The target was the GrdX protein from Bacillota, with the sequence: MIITNNPAVTAAYEQMKNVRYVEGSYRDVLVEVRNLVHIGHELVTHPLMGSLKPNETPYRSVVVSDEPVQGCHTEAILIIEESIAVFDRFARTARPDRGAHASEIAKRDFREIDLSLLKSALDA

The starting design was a minibinder of 73 residues: SDARVLMRILARLFSRLAQEARSRGISARKYLKAQLEFAKFLIRLSEEFDGESYEDFVRKGKAKMRELLEEAQ

Predicted structure:
């Protein structure tokens, strides 16, 4: 299951994969992933995979298991909570919402980069 | 901008990690662990990056990638 706020990812994968579109920010994607991990979904990709400074782009795509799985989810919970904490640290100490204020040309580039990162993760 | 340049570099590094993990027959569990550690390393490296040498960033990224792949085998 692909959790994304990137419309380029929805366009590329909605016919082939379970895609959950999040109408919101990069952080809203991380919160949706946290909610899914807390009900038992496993992480397939790191929530910050390919992020340089998480607040530099408005777009994020994360892959989780399609269904909740049995077992201990302590590691996945720690990873998603740390990922949100890292994002929030950059938002406080760098230019907050920098990705949200990017030009339309830059936003297009960020959509293409996010899609490329997702493709590389799914090909493995 | 420099953010987009670095993010394109990251996309190539993660694509290479996926290719190497596949060619080495690394299990999905070990690949996910290597991917998580690589992401943490690159975030920390980017905090120190001042925009002066993209080549040095790539070199350090590739060195860490080799280390993680060897540990996963």
């Amino acid at each position: 299951m692909i959790i994304t706020n990137n419309p380029a990812v929805t366009a590329a994968y909605e016919q082939m994969k379970n895609v959950r579109y999040v109408e919101g920010s990069y952080r809203d994607v991380l919160v949706e992933v946290r909610n899914l991990v807390h009900i038992g979904h496993e992480l397939v990709t790191h929530p910050l995979m390919g992020s340089l400074k998480p607040n530099e782009t408005p777009y994020r795509s994360v892959v989780v298991s399609d269904e909740p799985v049995q077992g201990c989810h302590t590691e996945a919970i720690l990873i998603i909570e740390e990922s949100i904490a890292v994002f929030d640290r950059f938002a406080r100490t760098a230019r907050p919402d920098r990705g949200a204020h990017a030009s339309e040309i830059a936003k297009r580039d960020f959509r293409e980069i996010d899609l490329s990162l997702l493709k590389s993760a799914l090909d493995a | 901008s420099d953010a987009r340049v670095l993010m394109r570099i990251l996309a190539r590094l993660f694509s290479r990690l996926a290719q190497e993990a596949r060619s080495r027959g690394i299990s999905a569990r070990k690949y996910l662990k290597a991917q998580l550690e690589f992401a943490k390393f690159l975030i920390r490296l980017s905090e120190e990056f001042d925009g002066e040498s993209y080549e040095d960033f790539v070199r350090k990224g590739k060195a860490k990638m080799r280390e993680l792949l060897e540990e996963a085998q």

The site combined a target loop, running through His46, Met49 and Leu52, with a helical surface that included Asp109, Phe110, Ile113 and Leu117. The binder's first helix lay against both, its second followed the loop, and its third reached the target through Phe57. All structures and binding effects were computed rather than measured. Each mutant was made from the best design so far, called the working design, and compared with it.

With binder alanine 18 changed to isoleucine and arginine 29 to phenylalanine, predicted binding suffered. Ala18 had only grazed target Ser120, and Arg29 had made no lasting contact. The mutant could not be placed reliably on the target, and those sparse contacts did not explain the loss.

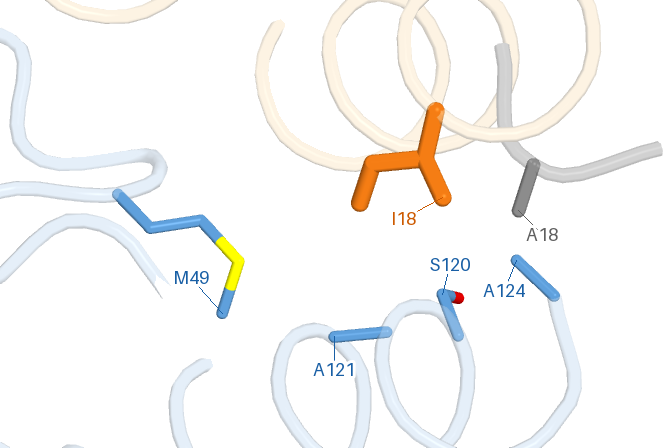
Alanine 18 to isoleucine, with the old side chain in gray, the new one in orange, and target Met49, Ser120, Ala121 and Ala124 in blue. In every panel, a dashed line is a polar contact in that particular model; the discussion ignores those that don't recur across predictions.

When arginine 29 to isoleucine and glutamine 35 to methionine were put into the binder, predicted affinity fell. Gln35 had rested against target Met49, while Arg29 had no stable partner. Position 35 was thus the likelier cause, although the mutant's placement was too uncertain to confirm it.

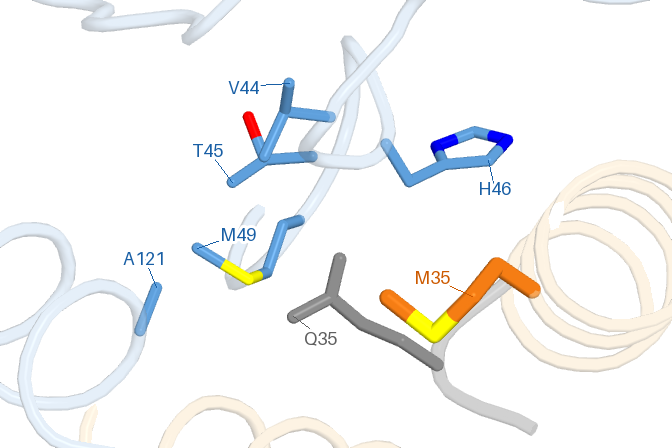
Glutamine 35 to methionine, near target His46, Met49 and Ala121.

The modelled interaction weakened for the mutant carrying alanine 3 to tryptophan and phenylalanine 57 to tyrosine. Ala3 had touched target Glu56, and Phe57 target Leu52. No dependable complex emerged; a bulky indole or a hydroxyl beside the leucine may have been hard to accommodate.

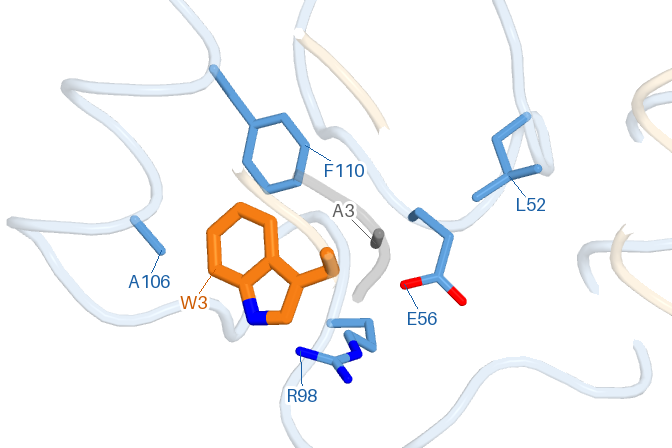
Alanine 3 to tryptophan, near target Leu52, Glu56 and Phe110.

For arginine 4 to leucine with arginine 22 to aspartate, computed binding declined. Arg4 had formed a salt bridge with target Asp109 while lying along Ala106, Phe110 and Ile113, and Arg22 had hydrogen-bonded to the backbone of target Asp123. The new geometry was unresolved, but leucine cannot form a salt bridge, and aspartate probably brought a like charge toward Asp123.

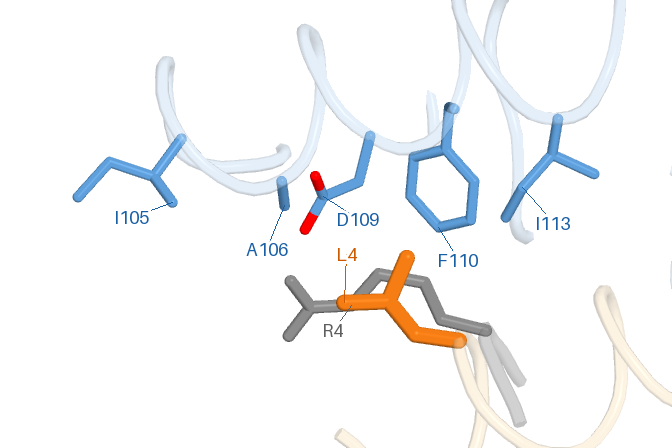
Arginine 4 to leucine, near target Ala106, Asp109, Phe110 and Ile113.

When alanine 18 to tyrosine and leucine 32 to isoleucine were introduced, predicted affinity held about level. Ile32 kept the contact with target Val44, and Tyr18 reached target Asp123. However, binder Arg8 lost its salt bridge to Asp109, Arg22 its hydrogen bond to Asp123, and Tyr31 its contact with Ala124. Gains and losses apparently cancelled, and the substitutions were not retained.

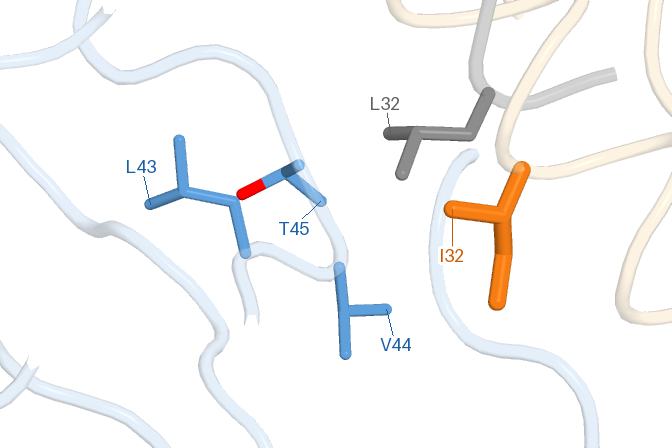
Leucine 32 to isoleucine, beside target Leu43, Val44 and Thr45.

The interaction was predicted to suffer with alanine 18 to glutamate and glutamate 47 to phenylalanine. Glu47 had paired with target Arg89 and touched Phe90. The mutant had no well-defined binding mode, but removing that salt bridge and adding an acid near target Asp123 were both plausible costs.

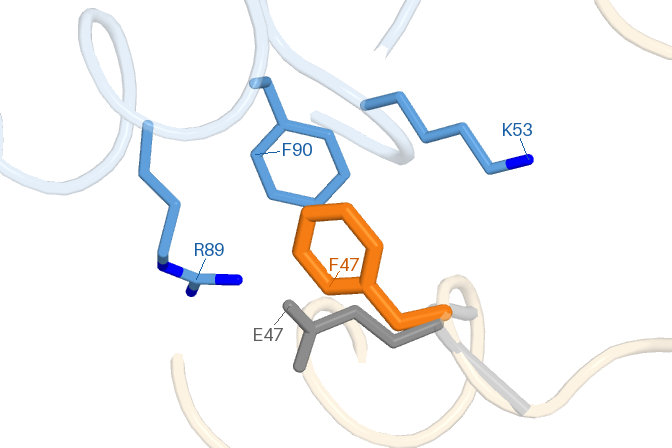
Glutamate 47 to phenylalanine, overlaid on the working design's pose, with target Lys53, Arg89 and Phe90.

In the case of alanine 18 to phenylalanine and glutamine 35 to leucine, modelled binding worsened. The original residues had lain by target Ser120 and Met49, respectively, and the new contacts could not be established. Since an aromatic ring had been tolerated at position 18 before, suspicion fell on the loss of glutamine.

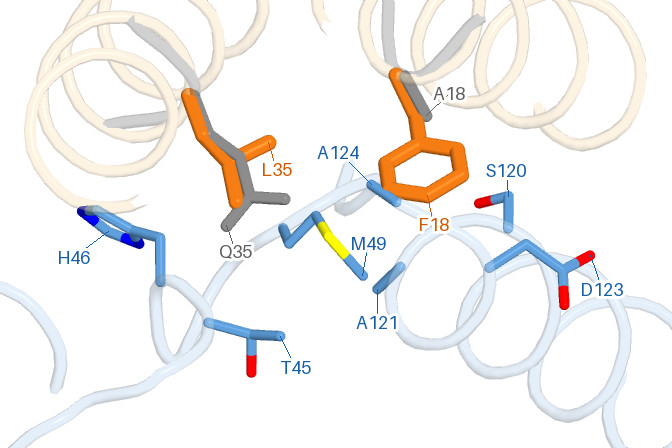
Glutamine 35 to leucine and alanine 18 to phenylalanine, overlaid on the working design's pose, with target Met49, Ser120 and Asp123.

Putting serine 15 to isoleucine and alanine 39 to lysine into the binder lowered its expected affinity. Ser15 had brushed target Ser120, and Ala39 had sat against target His46. A long, charged lysine may have fitted poorly where a methyl group met the loop, though there was no trustworthy structure to show this.

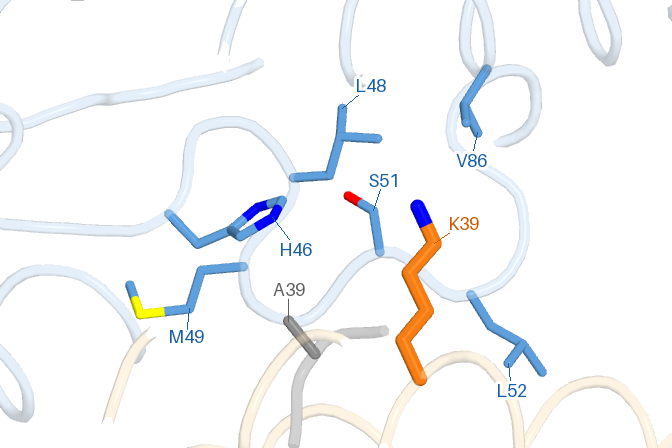
Alanine 39 to lysine, near target His46, Leu48 and Met49.

The predicted interaction was essentially unaffected by alanine 3 to glutamine and phenylalanine 14 to tyrosine. Gln3 stayed against target Glu56 and added a hydrogen bond to the backbone of Lys53, while Tyr14 met target Met49 as phenylalanine had. Binder Glu47 lost its contact with Phe90. Both substitutions seemed tolerable, but neither was carried forward.

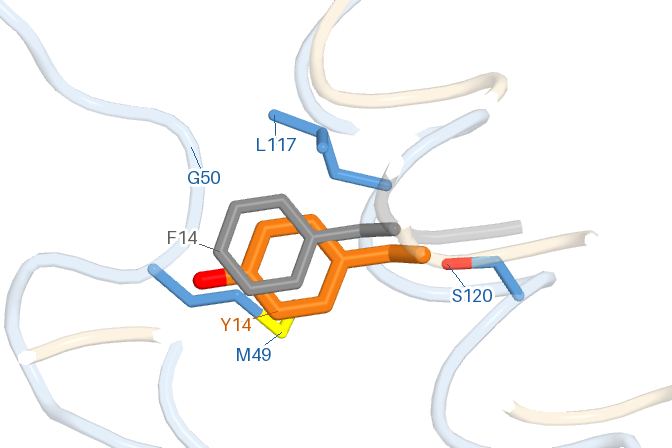
Phenylalanine 14 to tyrosine, among target Met49, Gly50, Leu117 and Ser120.

With glutamine 35 to serine and alanine 39 to leucine, computed binding suffered. Both positions had faced the target loop, at Met49 and His46, and the mutant's arrangement was uncertain. Serine may have been too short or leucine too large; the pairing left this open.

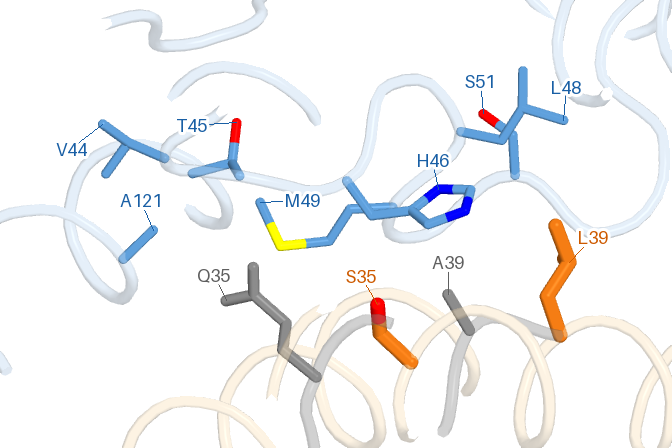
Glutamine 35 to serine and alanine 39 to leucine, beside target His46, Leu48 and Met49.

When the binder received leucine 6 to tryptophan and arginine 22 to tyrosine, predicted affinity dropped. Leu6 had made a hydrophobic contact with target Leu52, and Arg22 had bonded to the target backbone at Asp123. Crowding at the former or a lost bond at the latter could have been responsible, but the mutant could not be positioned with confidence.

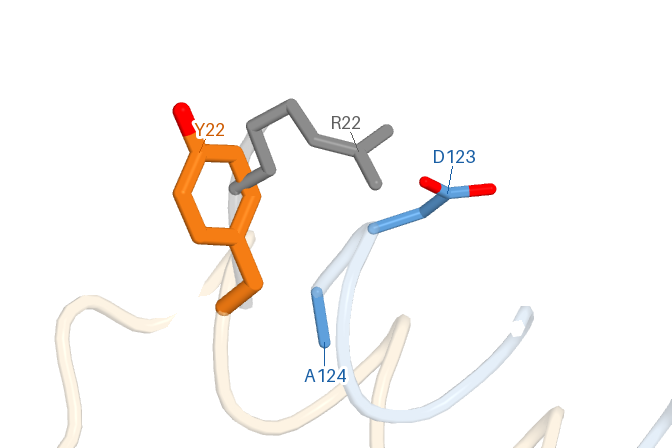
Arginine 22 to tyrosine, beside target Asp123 and Ala124.

The modelled interaction was poorer for the mutant with serine 15 to glycine and tyrosine 31 to aspartate. Ser15 had scarcely met the target, whereas Tyr31 had leaned on its Ala124. No clear complex resulted. Glycine tends to destabilize helices, and aspartate replaces a broad ring with a small charged group, so either could have contributed.

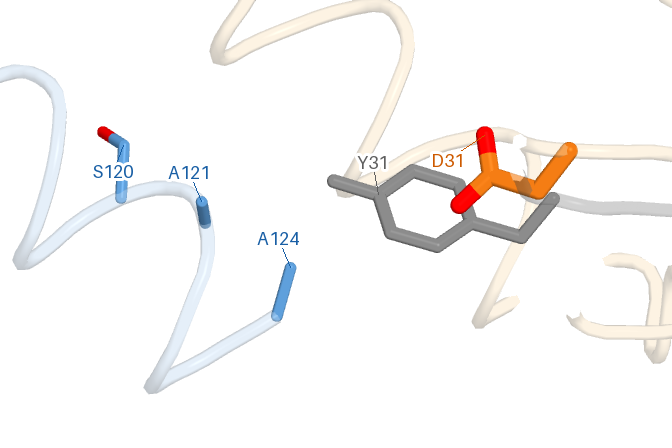
Tyrosine 31 to aspartate, near target Ser120, Ala121 and Ala124.

As for arginine 4 to asparagine with glutamine 35 to leucine, predicted binding weakened. The new contacts were undetermined, but asparagine lacks the charge and length with which Arg4 had engaged target Asp109 and its neighbours. The contact of Gln35 with target Met49 may also have been disturbed. The starting sequence remained the working design.

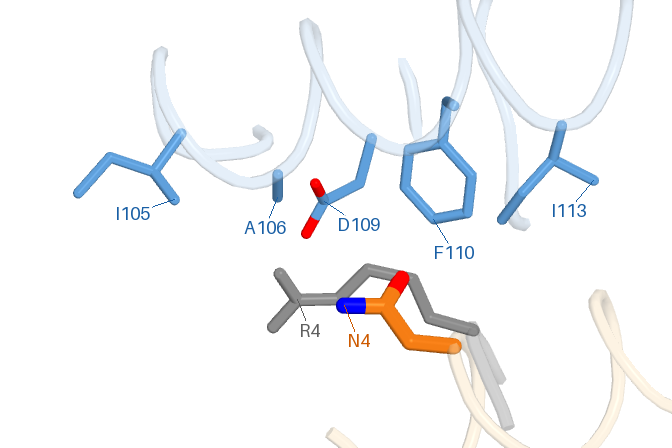
Arginine 4 to asparagine, overlaid on the working design's pose, with target Asp109, Phe110 and Ile113.

When alanine 28 to arginine and lysine 33 to arginine were put into the second helix, predicted affinity rose. Neither original residue had held a steady contact. Arg28 now just reached target Leu122 and Ala124, and Arg33 just reached target Glu75. Such light contacts hardly explained the gain, although attraction to nearby acidic groups may have helped. This mutant became the working design.

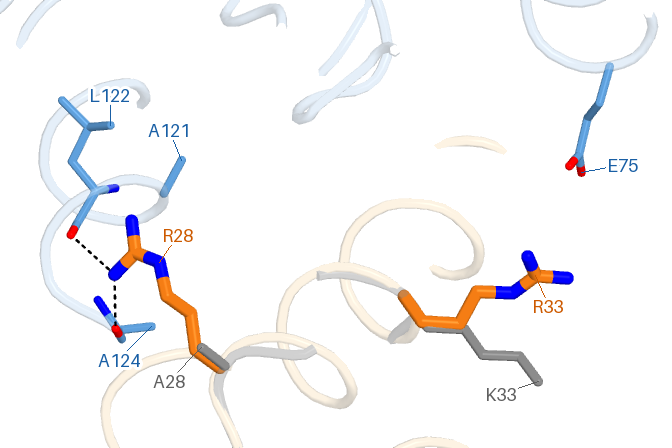
Alanine 28 to arginine and lysine 33 to arginine, with the old binder overlaid on the new pose, near target Glu75, Leu122 and Ala124.

The computed interaction benefited greatly from tyrosine 31 to phenylalanine and leucine 36 to methionine. Phe31 gave up a hydrogen bond that tyrosine had made to the backbone of target Ser120 but stayed against Ala124. Where Leu36 had met only target His46, Met36 also covered Leu43 and Thr45, suggesting that a flexible, unbranched chain followed the loop better. Binder Arg28 gained a hydrogen bond to the Ala121 backbone, Ala39 met Met49, and Arg8 settled against Asp109. Neither substitution could be credited alone, and both were kept.

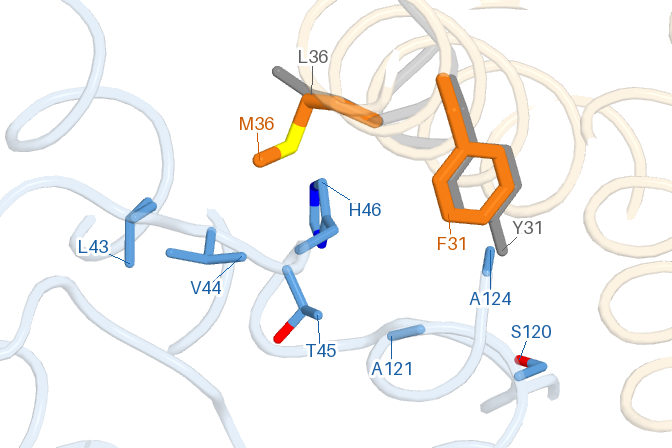
Leucine 36 to methionine and tyrosine 31 to phenylalanine, with target Leu43, Thr45, His46, Ser120 and Ala124.

With leucine 10 to tryptophan and phenylalanine 31 to leucine, predicted binding suffered severely. Trp10 added target Ser51 to the existing contacts with Gly50 and Leu52, but Leu31 no longer held target Ala124. Binder Arg28 lost a hydrogen bond to the Ala124 backbone, and Gln35 left Met49 and Ala121. A new salt bridge from binder Arg33 to Glu75 and a contact from Glu47 to Phe90 did not compensate. The ring at position 31 may have supported its neighbours, or tryptophan may have shifted the binder. The working design was unchanged.

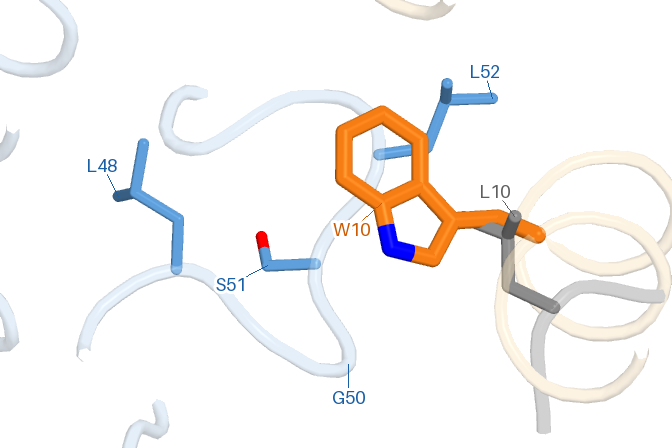
Leucine 10 to tryptophan, beside target Leu48, Gly50, Ser51 and Leu52.

Introducing leucine 10 to methionine and leucine 32 to asparagine raised the expected affinity. Met10 lay on target Gly50 and Ser51 instead of Gly50 and Leu52, while Asn32 only skimmed target Val44, where leucine had rested. Binder Phe57 left Leu52, but Ala18 closed against Ser120 and Ala124, and Arg28 bonded to the Leu122 backbone. The pair may have let the binder sit closer to the target's terminal helix, and both substitutions entered the working design.

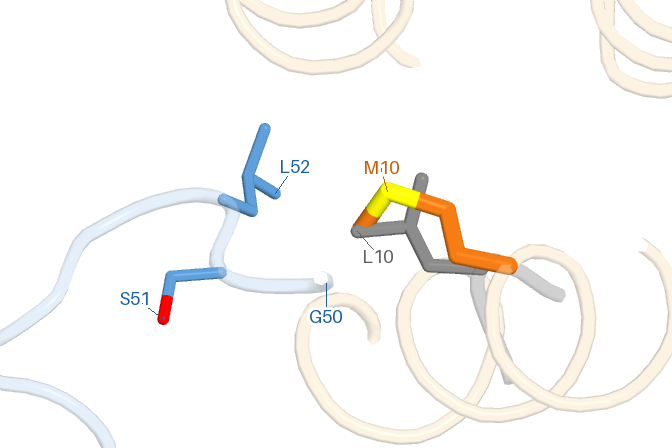
Leucine 10 to methionine, beside target Gly50, Ser51 and Leu52.

The modelled interaction suffered in the mutant with alanine 3 to asparagine and phenylalanine 14 to tryptophan. Asn3 retained target Glu56, and Trp14 spread beyond target Met49 and Leu117 to Gly50 and Ser120. Binder Phe57 regained Leu52, but Met10 lost Ser51 and Gln35 lost Met49. The larger ring perhaps made its contacts at its neighbours' expense, and the mutant was set aside.

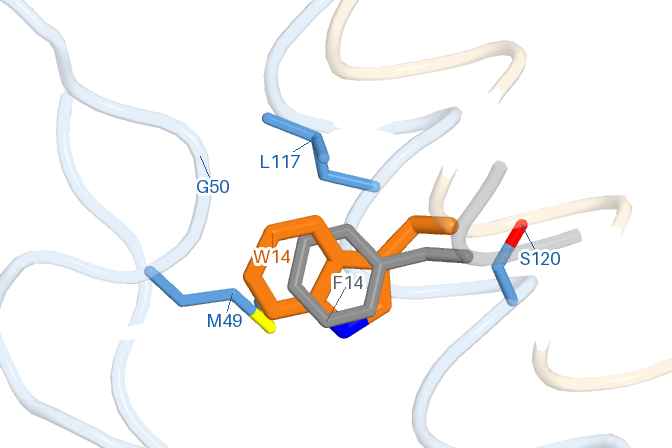
Phenylalanine 14 to tryptophan, among target Met49, Gly50, Leu117 and Ser120.

The best design overall carried Met10, Arg28, Phe31, Asn32, Arg33 and Met36. It was predicted to bind far better than the starting design, through a confidently modelled interface, and its sequence was: SDARVLMRIMARLFSRLAQEARSRGISRRKFNRAQMEFAKFLIRLSEEFDGESYEDFVRKGKAKMRELLEEAQ

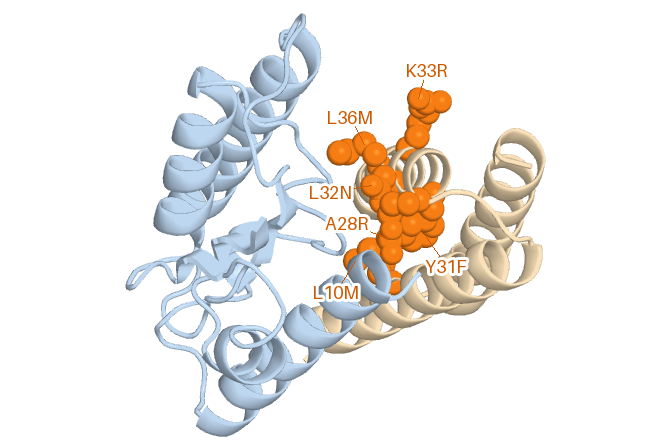
The whole final complex, with the target in pale blue, the binder in pale orange, and side chains that differ from the start as orange spheres.

On the binder's first helix, the predictions favored arginines at positions 4 and 8 to pair with target Asp109, and hydrophobic Leu6, Met7 and Ala11 to cover target Leu52, Phe110, Ile113 and Leu117. A single aromatic ring suited position 14, beside target Met49. Against the target loop, they favored flexible methionines at positions 10 and 36, glutamine at 35 and a small alanine at 39, while position 32 did not need to be hydrophobic. At the end of the target chain, they favored phenylalanine at 31 against Ala121 and Ala124, with arginines at 22 and 28 donating hydrogen bonds to the backbone.

The predictions disfavored mutants that removed binder Arg4, Arg22, Gln35 or the ring at 31, enlarged Ala39, or placed tryptophan at position 3, 6, 10 or 14. Because substitutions always came in pairs, each of these preferences remained an inference. Taken together, they pointed to side chains that followed the target's surface while leaving their neighbours' contacts largely intact.